The target is an elongation factor EFG domain-containing protein from Betaproteobacteria.

Target sequence: MYYQYPLKTMVRSRSAASQLQFARRAKVALADSDELLARPGTAGLALFAANESALDPPARILRELYGDFVELRPPVVRVIPGEPAQEPVMNVRVVSRKEHAAAILAEVRRRGARVDEECIRGRTYLLRAEAPLALLLGLPAALDRLTGGGADSAIRLARYAPLPQGDGPEAA

Starting binder sequence: MKKLTKEELKEYKGFSEEELEIMAKMLEIAEPIEKVFAFRVENPGPASPELDKLLEKLDEIYEDIKDVIEDILDAQ

Predicted structure:
């Protein structure tokens, strides 16, 4: 599917005379990943990611290499254009110790996710949910804060679905 | 990316006539690409690997158009 990377961020150099030359060099420094596609272009290096967490390793590498001269723009959610446009809907899986279950459930529900399953097996809490990617940005960081680093989350593309009516003129 | 019309583009100052014409032509190219994607969403079917590859190239072109236009407008 040509929309398997629902997140995009642009990487630019504050100091480069040619963004294309910067982007080509920056791409060579990045490791291959099934969850990341890096494309150099005249506007900079476009990073297409399967989820928000997939952007962390390339961001770290590029900041180590280029310091303050590299700019990573905030990620944007890609939509399939149309009337209505189609937005990515993600499956969310959270695994943590059971002591965090209430906080995790509350945060996931606060974002408007549909909870499909929750269970406790021994000391382990498992939550499965579904939500538009736009509502899940920042979720891994929020879970880290809520649990003191005690939650693992996986967010994966499930499908594209129509955007609700009344959205603004720009989808990304 | 904010959807930008040809009329809105003409209101930006500091571009040469040639630059405005190129940007307008790029927006014209983007429109049929959007229609292909909309049609494919409404009419999913078994696609050959060749068709899938062409759709991936169209996605790349569409994203490049958006990136270039946004970059030019950000420089204003």
């Amino acid at each position: 599917m040509y929309y398997q990377y629902p997140l995009k961020t642009m990487v630019r150099s504050r100091s480069a005379a040619s963004q294309l030359q910067f982007a080509r060099r920056a791409k060579v420094a990045l490791a291959d990943s099934d969850e990341l596609l890096a494309r150099p272009g005249t506007a900079g290096l476009a990073l297409f990611a399967a989820n928000e967490s997939a952007l962390d390793p390339p961001a770290r590498i590029l900041r180590e290499l280029y310091g303050d001269f590299v700019e990573l723009r905030p990620p944007v959610v890609r939509v399939i254009p149309g009337e209505p446009a189609q937005e990515p809907v993600m499956n969310v899986r959270v695994v943590s110790r059971k002591e965090h279950a209430a906080a995790i459930l509350a945060e996931v529900r606060r974002r408007g996710a549909r909870v499909d399953e929750e269970c406790i097996r021994g000391r382990t809490y498992l939550l499965r949910a579904e939500a538009p990617l736009a509502l899940l940005l920042g979720l891994p960081a929020a879970l880290d804060r809520l649990t003191g680093g005690g939650a693992d989350s996986a967010i994966r593309l499930a499908r594209y679905a129509p955007l609700p009516q009344g959205d603004g003129p720009e989808a990304a | 990316m904010k959807k930008l019309t040809k009329e809105e583009l003409k209101e930006y100052k500091g571009f040469s006539e040639e630059e405005l014409e190129i940007m307008a032509k790029m927006l014209e190219i983007a429109e049929p690409i959007e229609k292909v994607f909309a049609f494919r969403v409404e009419n999913p079917g078994p696609a050959s690997p060749e068709l899938d590859k062409l759709l991936e190239k169209l996605d790349e072109i569409y994203e490049d158009i958006k990136d270039v236009i946004e970059d030019i407008l950000d420089a204003q």

Nothing here has been measured; all structures and effects on binding are a model's predictions.

The first mutant is K3E+D67E. Binder K3, in a loop, has no steady target contact, while D67, on helix 3, forms a salt bridge with target K8 and rests against M10. The mutant scores far below the start, which remains the working design. The model cannot place it reliably, so no contacts explain the drop. A longer acid at 67 may fit poorly, but the charge reversal at 3 could also matter.

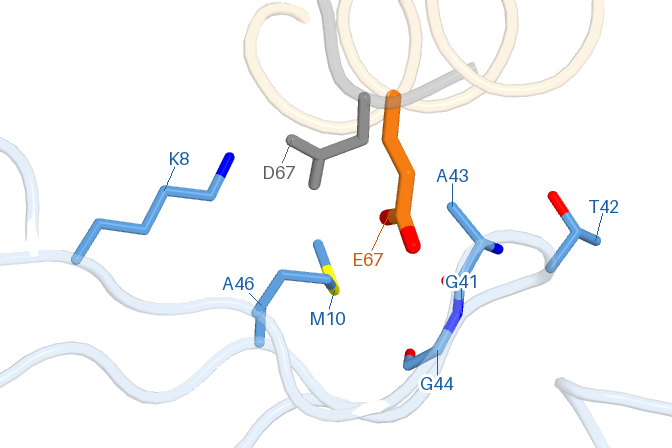
D67E is overlaid on the earlier pose, old side chain gray and new orange, with target K8, M10 and A43 among the blue residues. Only one of the repeated predictions is pictured each time, with dashes for its possible hydrogen bonds; a bond that most other predictions lack is treated as absent in the text.

K57E+E60F changes helix 3, where K57 has no regular partner and E60 lies against target R39. The predicted effect is strongly positive, and this becomes the working design. Binder E57 remains free, while F60 spreads across target strand residues L37, R39 and F48. A leucine, a phenylalanine and an arginine's hydrocarbon stem plausibly suit a nonpolar ring better than an acid, although neither swap is tested alone.

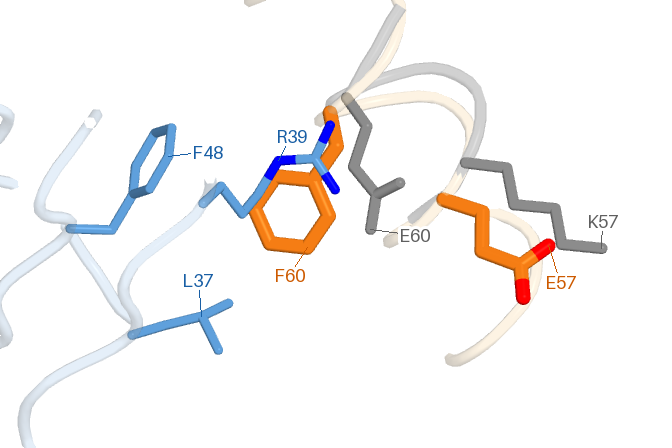
K57E+E60F is shown with target L37, R39 and F48.

In F37I+F60K, the binder exchanges two rings: F37 on helix 2, which touches target Y2, Y3 and P81, and F60, which covers target L37, R39 and F48. The calculation heavily disfavors the pair and yields no dependable pose. Lysine may be repelled by target R39, and isoleucine may cover less surface than a ring.

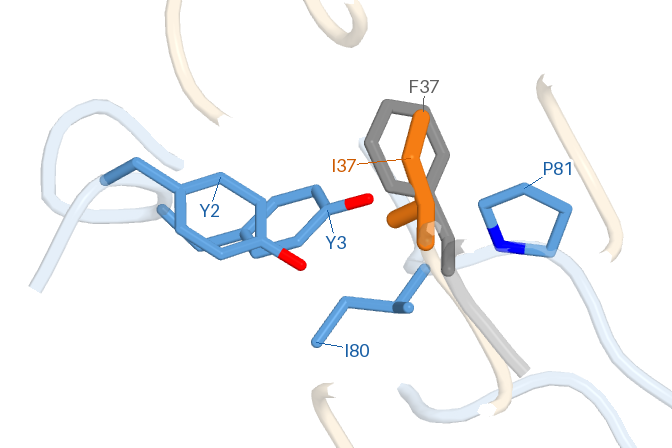
F37I is overlaid on the earlier pose beside target Y2, Y3, I80 and P81.

E34V+F60S+D64Y alters the binder where E34 meets target P81, F60 covers the target's L37 patch and D64 pairs with target R39. By the model, this mutant is much less likely to bind than the working design. Its placement is uncertain, but serine seems too small and polar for that patch, and tyrosine cannot preserve a salt bridge.

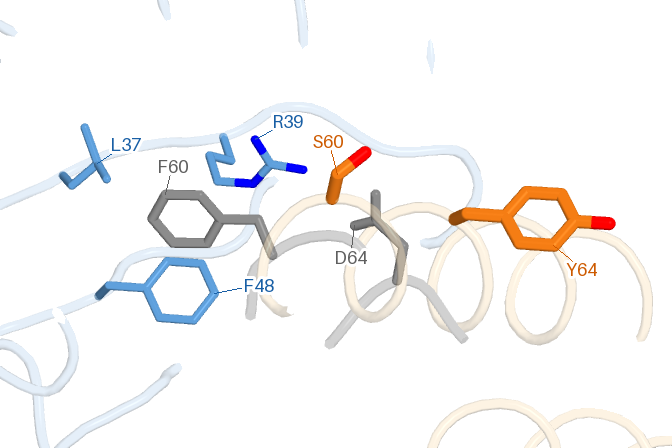
F60S+D64Y is laid onto the earlier pose near target L37, R39 and F48.

Next comes L55E+D59Q+D71R, all on helix 3. L55 touches target Y2, D59 touches target Y3 and pairs with R78, and D71 pairs with target R12 beside A43. The result scores far below the working design. Both salt bridges vanish, and binder positions 55 and 37 lose target Y2. Binder R71 hydrogen-bonds to the target's T42 backbone and binder D74 picks up target R12, apparently without making up the losses.

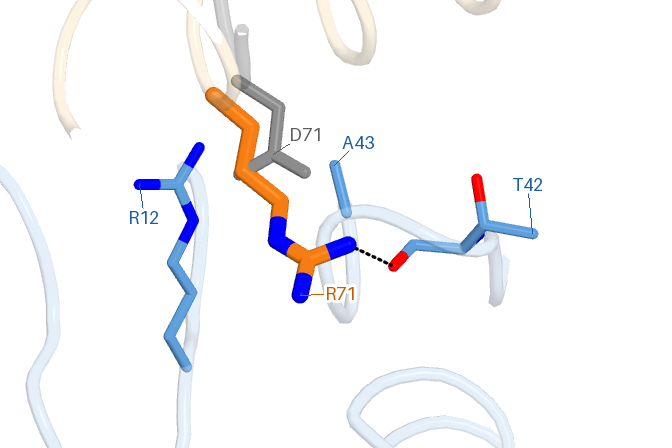
D71R appears with target R12, T42 and A43.

R40A+D59L replaces a helix 2 arginine that grazes target Y2 and the aspartate that meets target Y3 and R78. The predicted effect is negative. Binder L59 lies against target Y3 and P81, and binder F37 trades target Y2 for I80. Losing the charge pair with target R78 may outweigh the gains, which include a salt bridge from binder E57 to target R39.

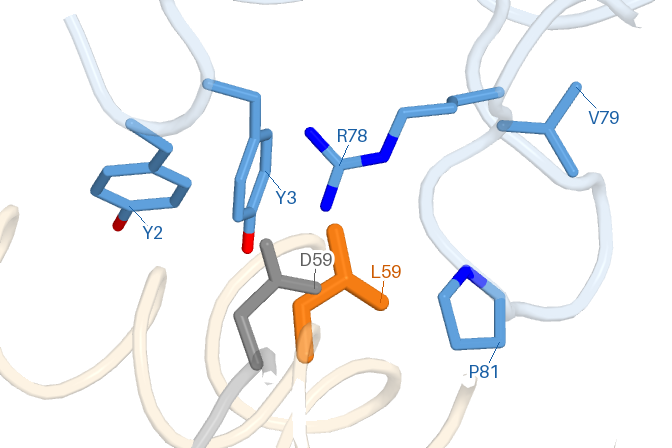
D59L is shown among target Y2, Y3, R78, V79 and P81.

With K3I+L55Y+F60Y, the swaps fall on K3, which brushes target E83, L55, which touches target Y2, and F60, over target L37, R39 and F48. This mutant is strongly disfavored by the calculation. Binder Y60 keeps target L37 and R39 but loses F48, and neither of the other new residues holds a contact. The added hydroxyl may suit the nonpolar patch poorly, though the loss at 55 could matter as much.

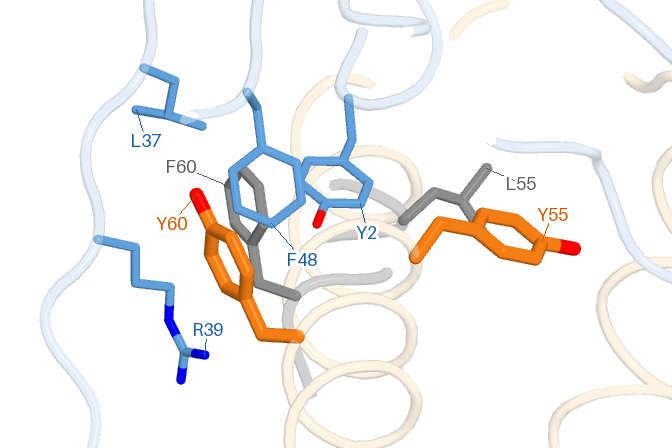
L55Y+F60Y appears with target Y2, L37, R39 and F48.

E34H+F37I changes two helix 2 residues that share target P81, with F37 also reaching target Y2 and Y3. Binding becomes much less likely, by the model. Both new side chains still meet target P81, but binder I37 misses target Y2, and binder V41 and Y62 lose target Q86 and P81, respectively. The ring may help seat this whole region, though its role cannot be separated from the histidine's.

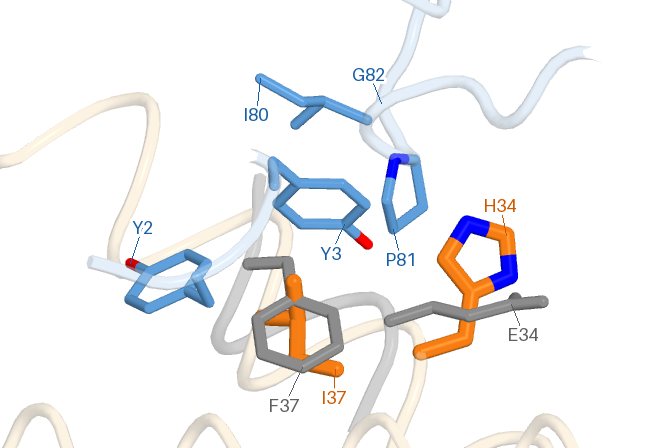
E34H+F37I is drawn with target Y2, Y3, I80, P81 and G82.

In A38L+D59M, the original alanine on helix 2 skims target P81 and G82, and the aspartate engages target Y3 and R78. The mutant scores far below the working design, with no trustworthy pose. Leucine might crowd the target loop, while methionine offers no charge to target R78.

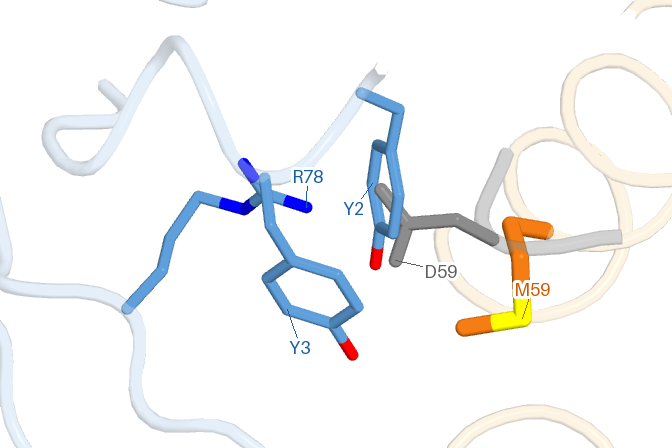
D59M is shown near target Y2, Y3 and R78.

D59E+V68T+A75S changes that same aspartate beside target Y3 and R78, along with V68, which grazes target T42, and A75, which has no steady partner. The calculation favors this mutant, and all three swaps enter the working design. Binder E59 keeps the salt bridge, lies along target Y2, Y3 and R78, and hydrogen-bonds to the Y3 backbone. Binder D52 and E56 now reach target M1, while binder T68 and S75 make no lasting contact. Glutamate's extra methylene plausibly lets one acid serve both the arginine and the backbone, though the swap is not isolated.

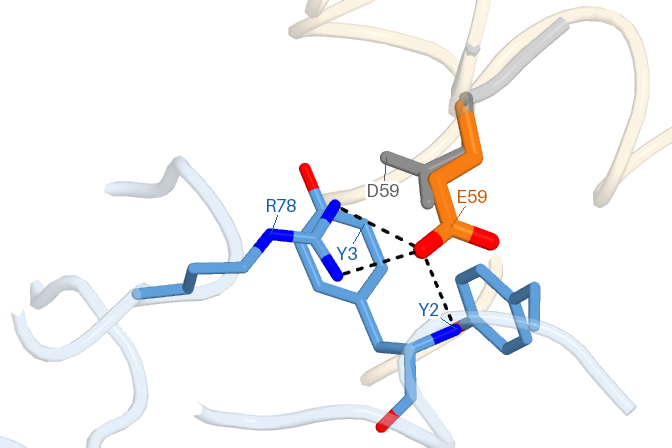
D59E is drawn beside target Y2, Y3 and R78.

E34H+E56R+Y62D replaces E34 and Y62, both against target P81, and E56, which touches target M1 and Y2 and hydrogen-bonds to the M1 backbone. The predicted effect is about neutral, so the working design stays. Binder H34 retains target P81, binder R56 keeps the packing without the hydrogen bond, and binder D62 only skims target Y3 and P81. These positions appear tolerant, unless opposing effects cancel.

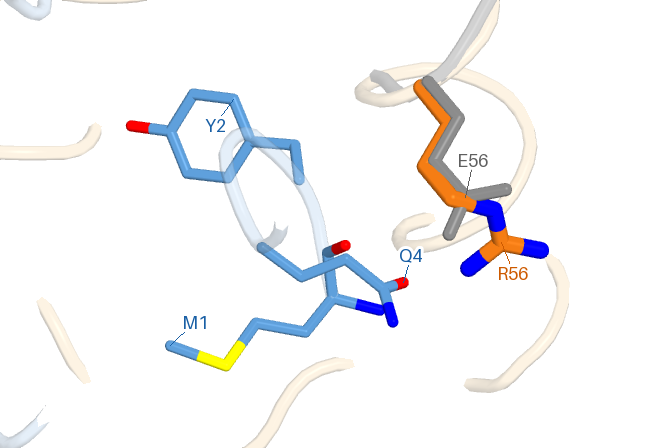
E56R appears with target M1, Y2 and Q4.

E34Q+Y62Q+E63F changes the same two neighbors of target P81, plus E63, which forms salt bridges with target K8 and R78 and touches F48. By the model, this mutant is far less likely to bind. No reliable pose emerges. Since 34 and 62 have just tolerated other swaps, suspicion falls on removing the acid between two positive target residues.

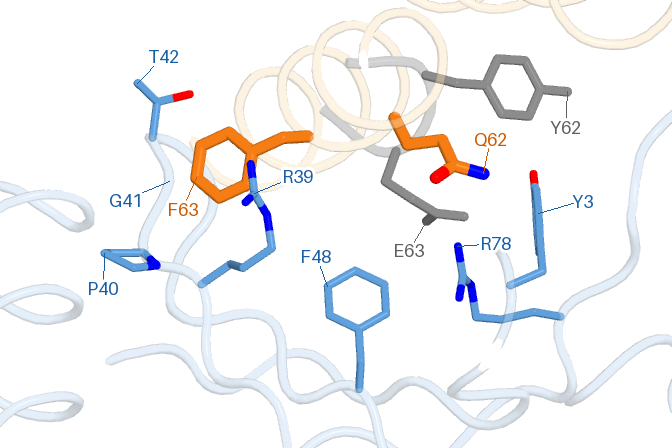
Y62Q+E63F is overlaid on the earlier pose, with target residues including Y3, R39, F48 and R78.

E63M+D67G+D74E runs along the acids of helix 3: E63 pairs with target K8 and R78, D67 with target K8, and D74 with target R73. The predicted effect is large and negative, and the binder's position is unresolved. Removing both partners of target K8 is a plausible cause, and glycine may also loosen the helix.

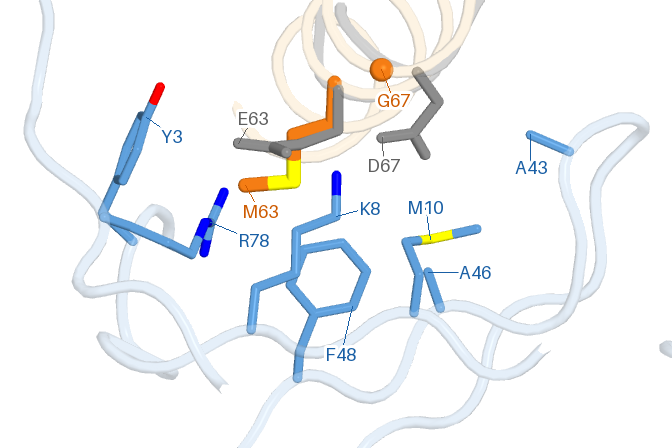
E63M+D67G is laid onto the earlier pose, with target residues including K8, M10, F48 and R78.

In E59L+E63F+D71Q, the outgoing E59 and E63 share target R78, E63 also pairs with target K8, and D71 pairs with target R12. The mutant scores far below the working design. Binder L59 touches target Y3 and P81, binder F63 meets target Y3, R78 and V79, and binder Q71 keeps only target A43. The salt bridges at all three positions are gone, and nonpolar contact seems a poor substitute.

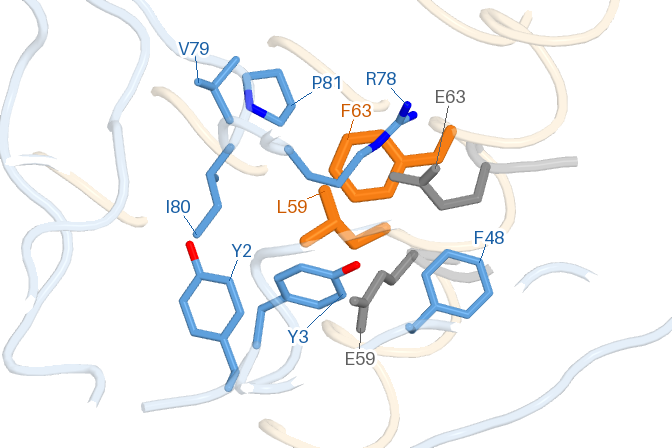
E59L+E63F is shown with target residues including Y3, F48, R78, V79 and P81.

E59G+F60M alters adjacent binder residues, one engaging target Y2, Y3 and R78, the other target L37, R39 and F48. It scores about level with the working design, which is kept. Binder M60 covers the same patch plus target Y5, the backbone of binder G59 hydrogen-bonds to target R78, and binder E56 shifts to the target's Y3 backbone. These contacts may offset the salt bridges lost at binder positions 59 and 64, so an acid at 59 is not indispensable.

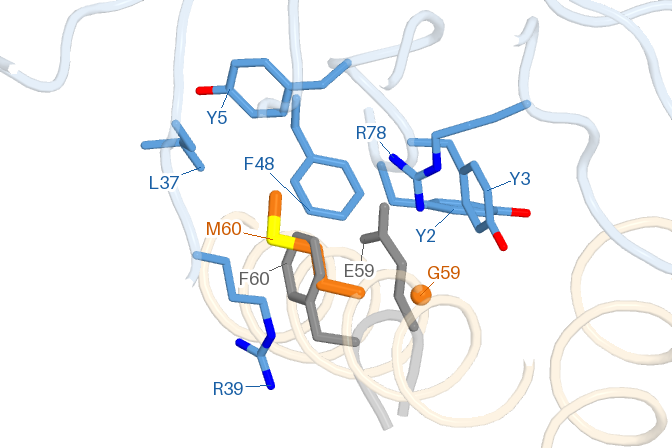
E59G+F60M appears with target Y2, Y3, Y5, L37, R39, F48 and R78.

A38D+E59D replaces the alanine skimming target P81 and G82 and the glutamate against target Y2, Y3 and R78. The calculation strongly disfavors it and settles on no clear pose. Aspartate at 59 allows a defined interface in earlier designs, so a charge near the target loop at binder position 38 may add to any cost of reverting.

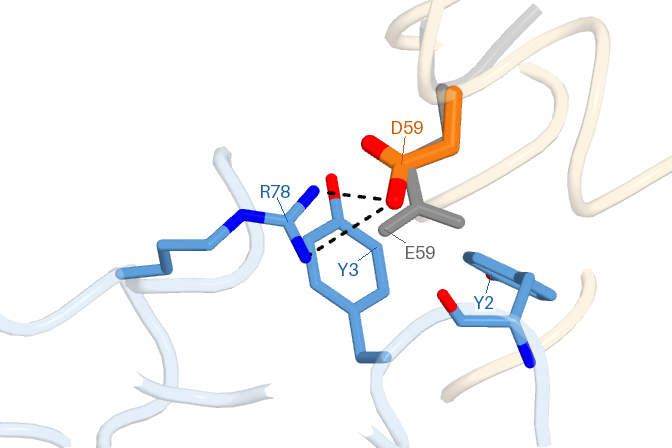
E59D is shown beside target Y2, Y3 and R78.

K2Y+A38E+D52N involves binder K2, in slight contact with target E170, A38, beside target P81 and G82, and D52, against target M1. The model makes binding much less likely. The new tyrosine has no steady partner, and binder N52 only brushes target M1. Binder E38 touches target G82 and hydrogen-bonds to the E83 backbone. These contacts do not readily explain so large a drop.

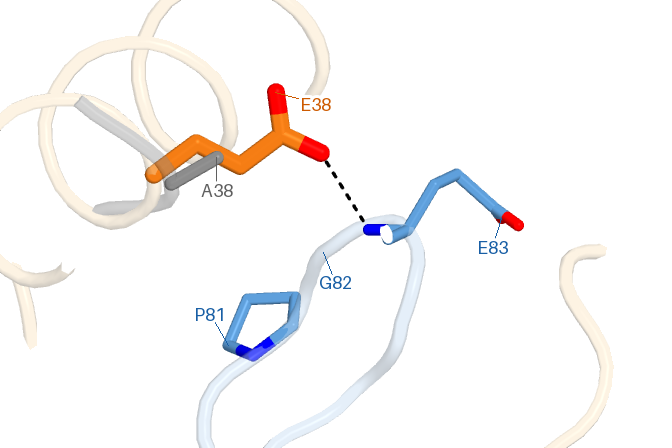
A38E is drawn with target P81, G82 and E83.

F37V+E59K+F60K changes the ring on target Y2, Y3 and P81, the acid paired with target R78, and the ring on target L37, R39 and F48. The predicted effect is sharply negative, with no credible placement. The lysines would face target arginines, suggesting repulsion, and valine probably covers too little surface.

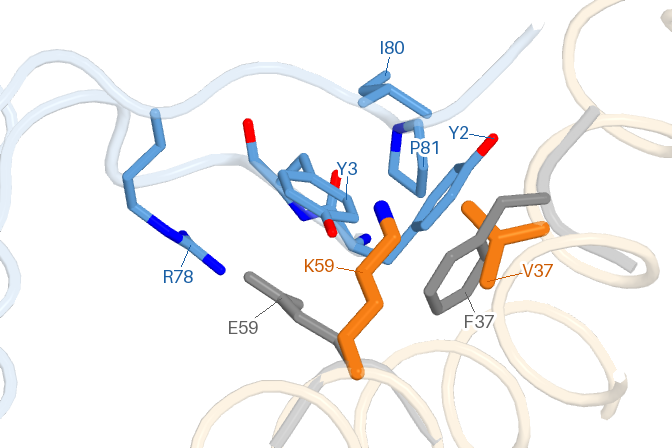
F37V+E59K is overlaid on the earlier pose near target Y2, Y3, R78, I80 and P81.

The best design overall carries K57E+D59E+E60F+V68T+A75S. It scores far above the start, and its interface is predicted with confidence.

Final binder sequence: MKKLTKEELKEYKGFSEEELEIMAKMLEIAEPIEKVFAFRVENPGPASPELDKLLEELEFIYEDIKDTIEDILDSQ

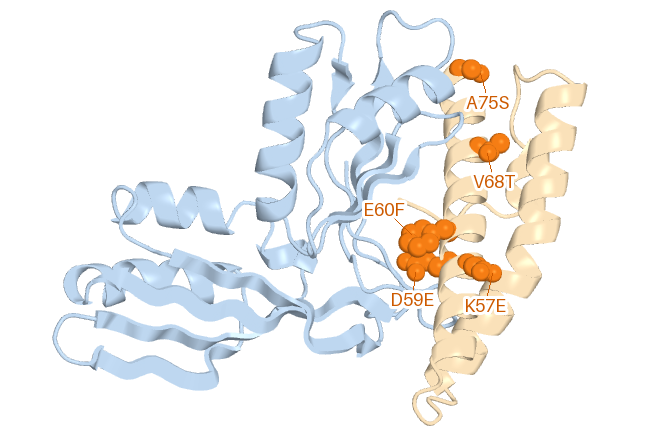
The whole final complex shows the target in pale blue, the binder in pale orange and the side chains changed from the start as orange spheres.

Against this target, the predictions favor an acidic helix 3 combined with two nonpolar anchors, though every mutant combines swaps and individual roles remain inferences. Binder position 60 suits a sizeable hydrophobic side chain over target L37, R39 and F48: phenylalanine, or methionine at least alongside G59. Lysine, serine and tyrosine there appear only in disfavored mutants. On helix 2, position 37 appears to prefer phenylalanine to isoleucine or valine for spanning target Y2, Y3 and P81, with binder L55 also resting on target Y2.

The favored acids at binder positions 63, 67, 71 and 74 meet the target's positive K8, R78, R12 and R73. At binder position 59, glutamate reaches both target R78 and the Y3 backbone; glycine is tolerated alongside binder M60, whereas mutants with leucine, methionine, glutamine or lysine all score lower. Binder positions 34, 56 and 62 seem more forgiving. The predictions argue against enlarging binder A38, stripping several acids from helix 3, or placing positive side chains opposite target R12, R39 and R78.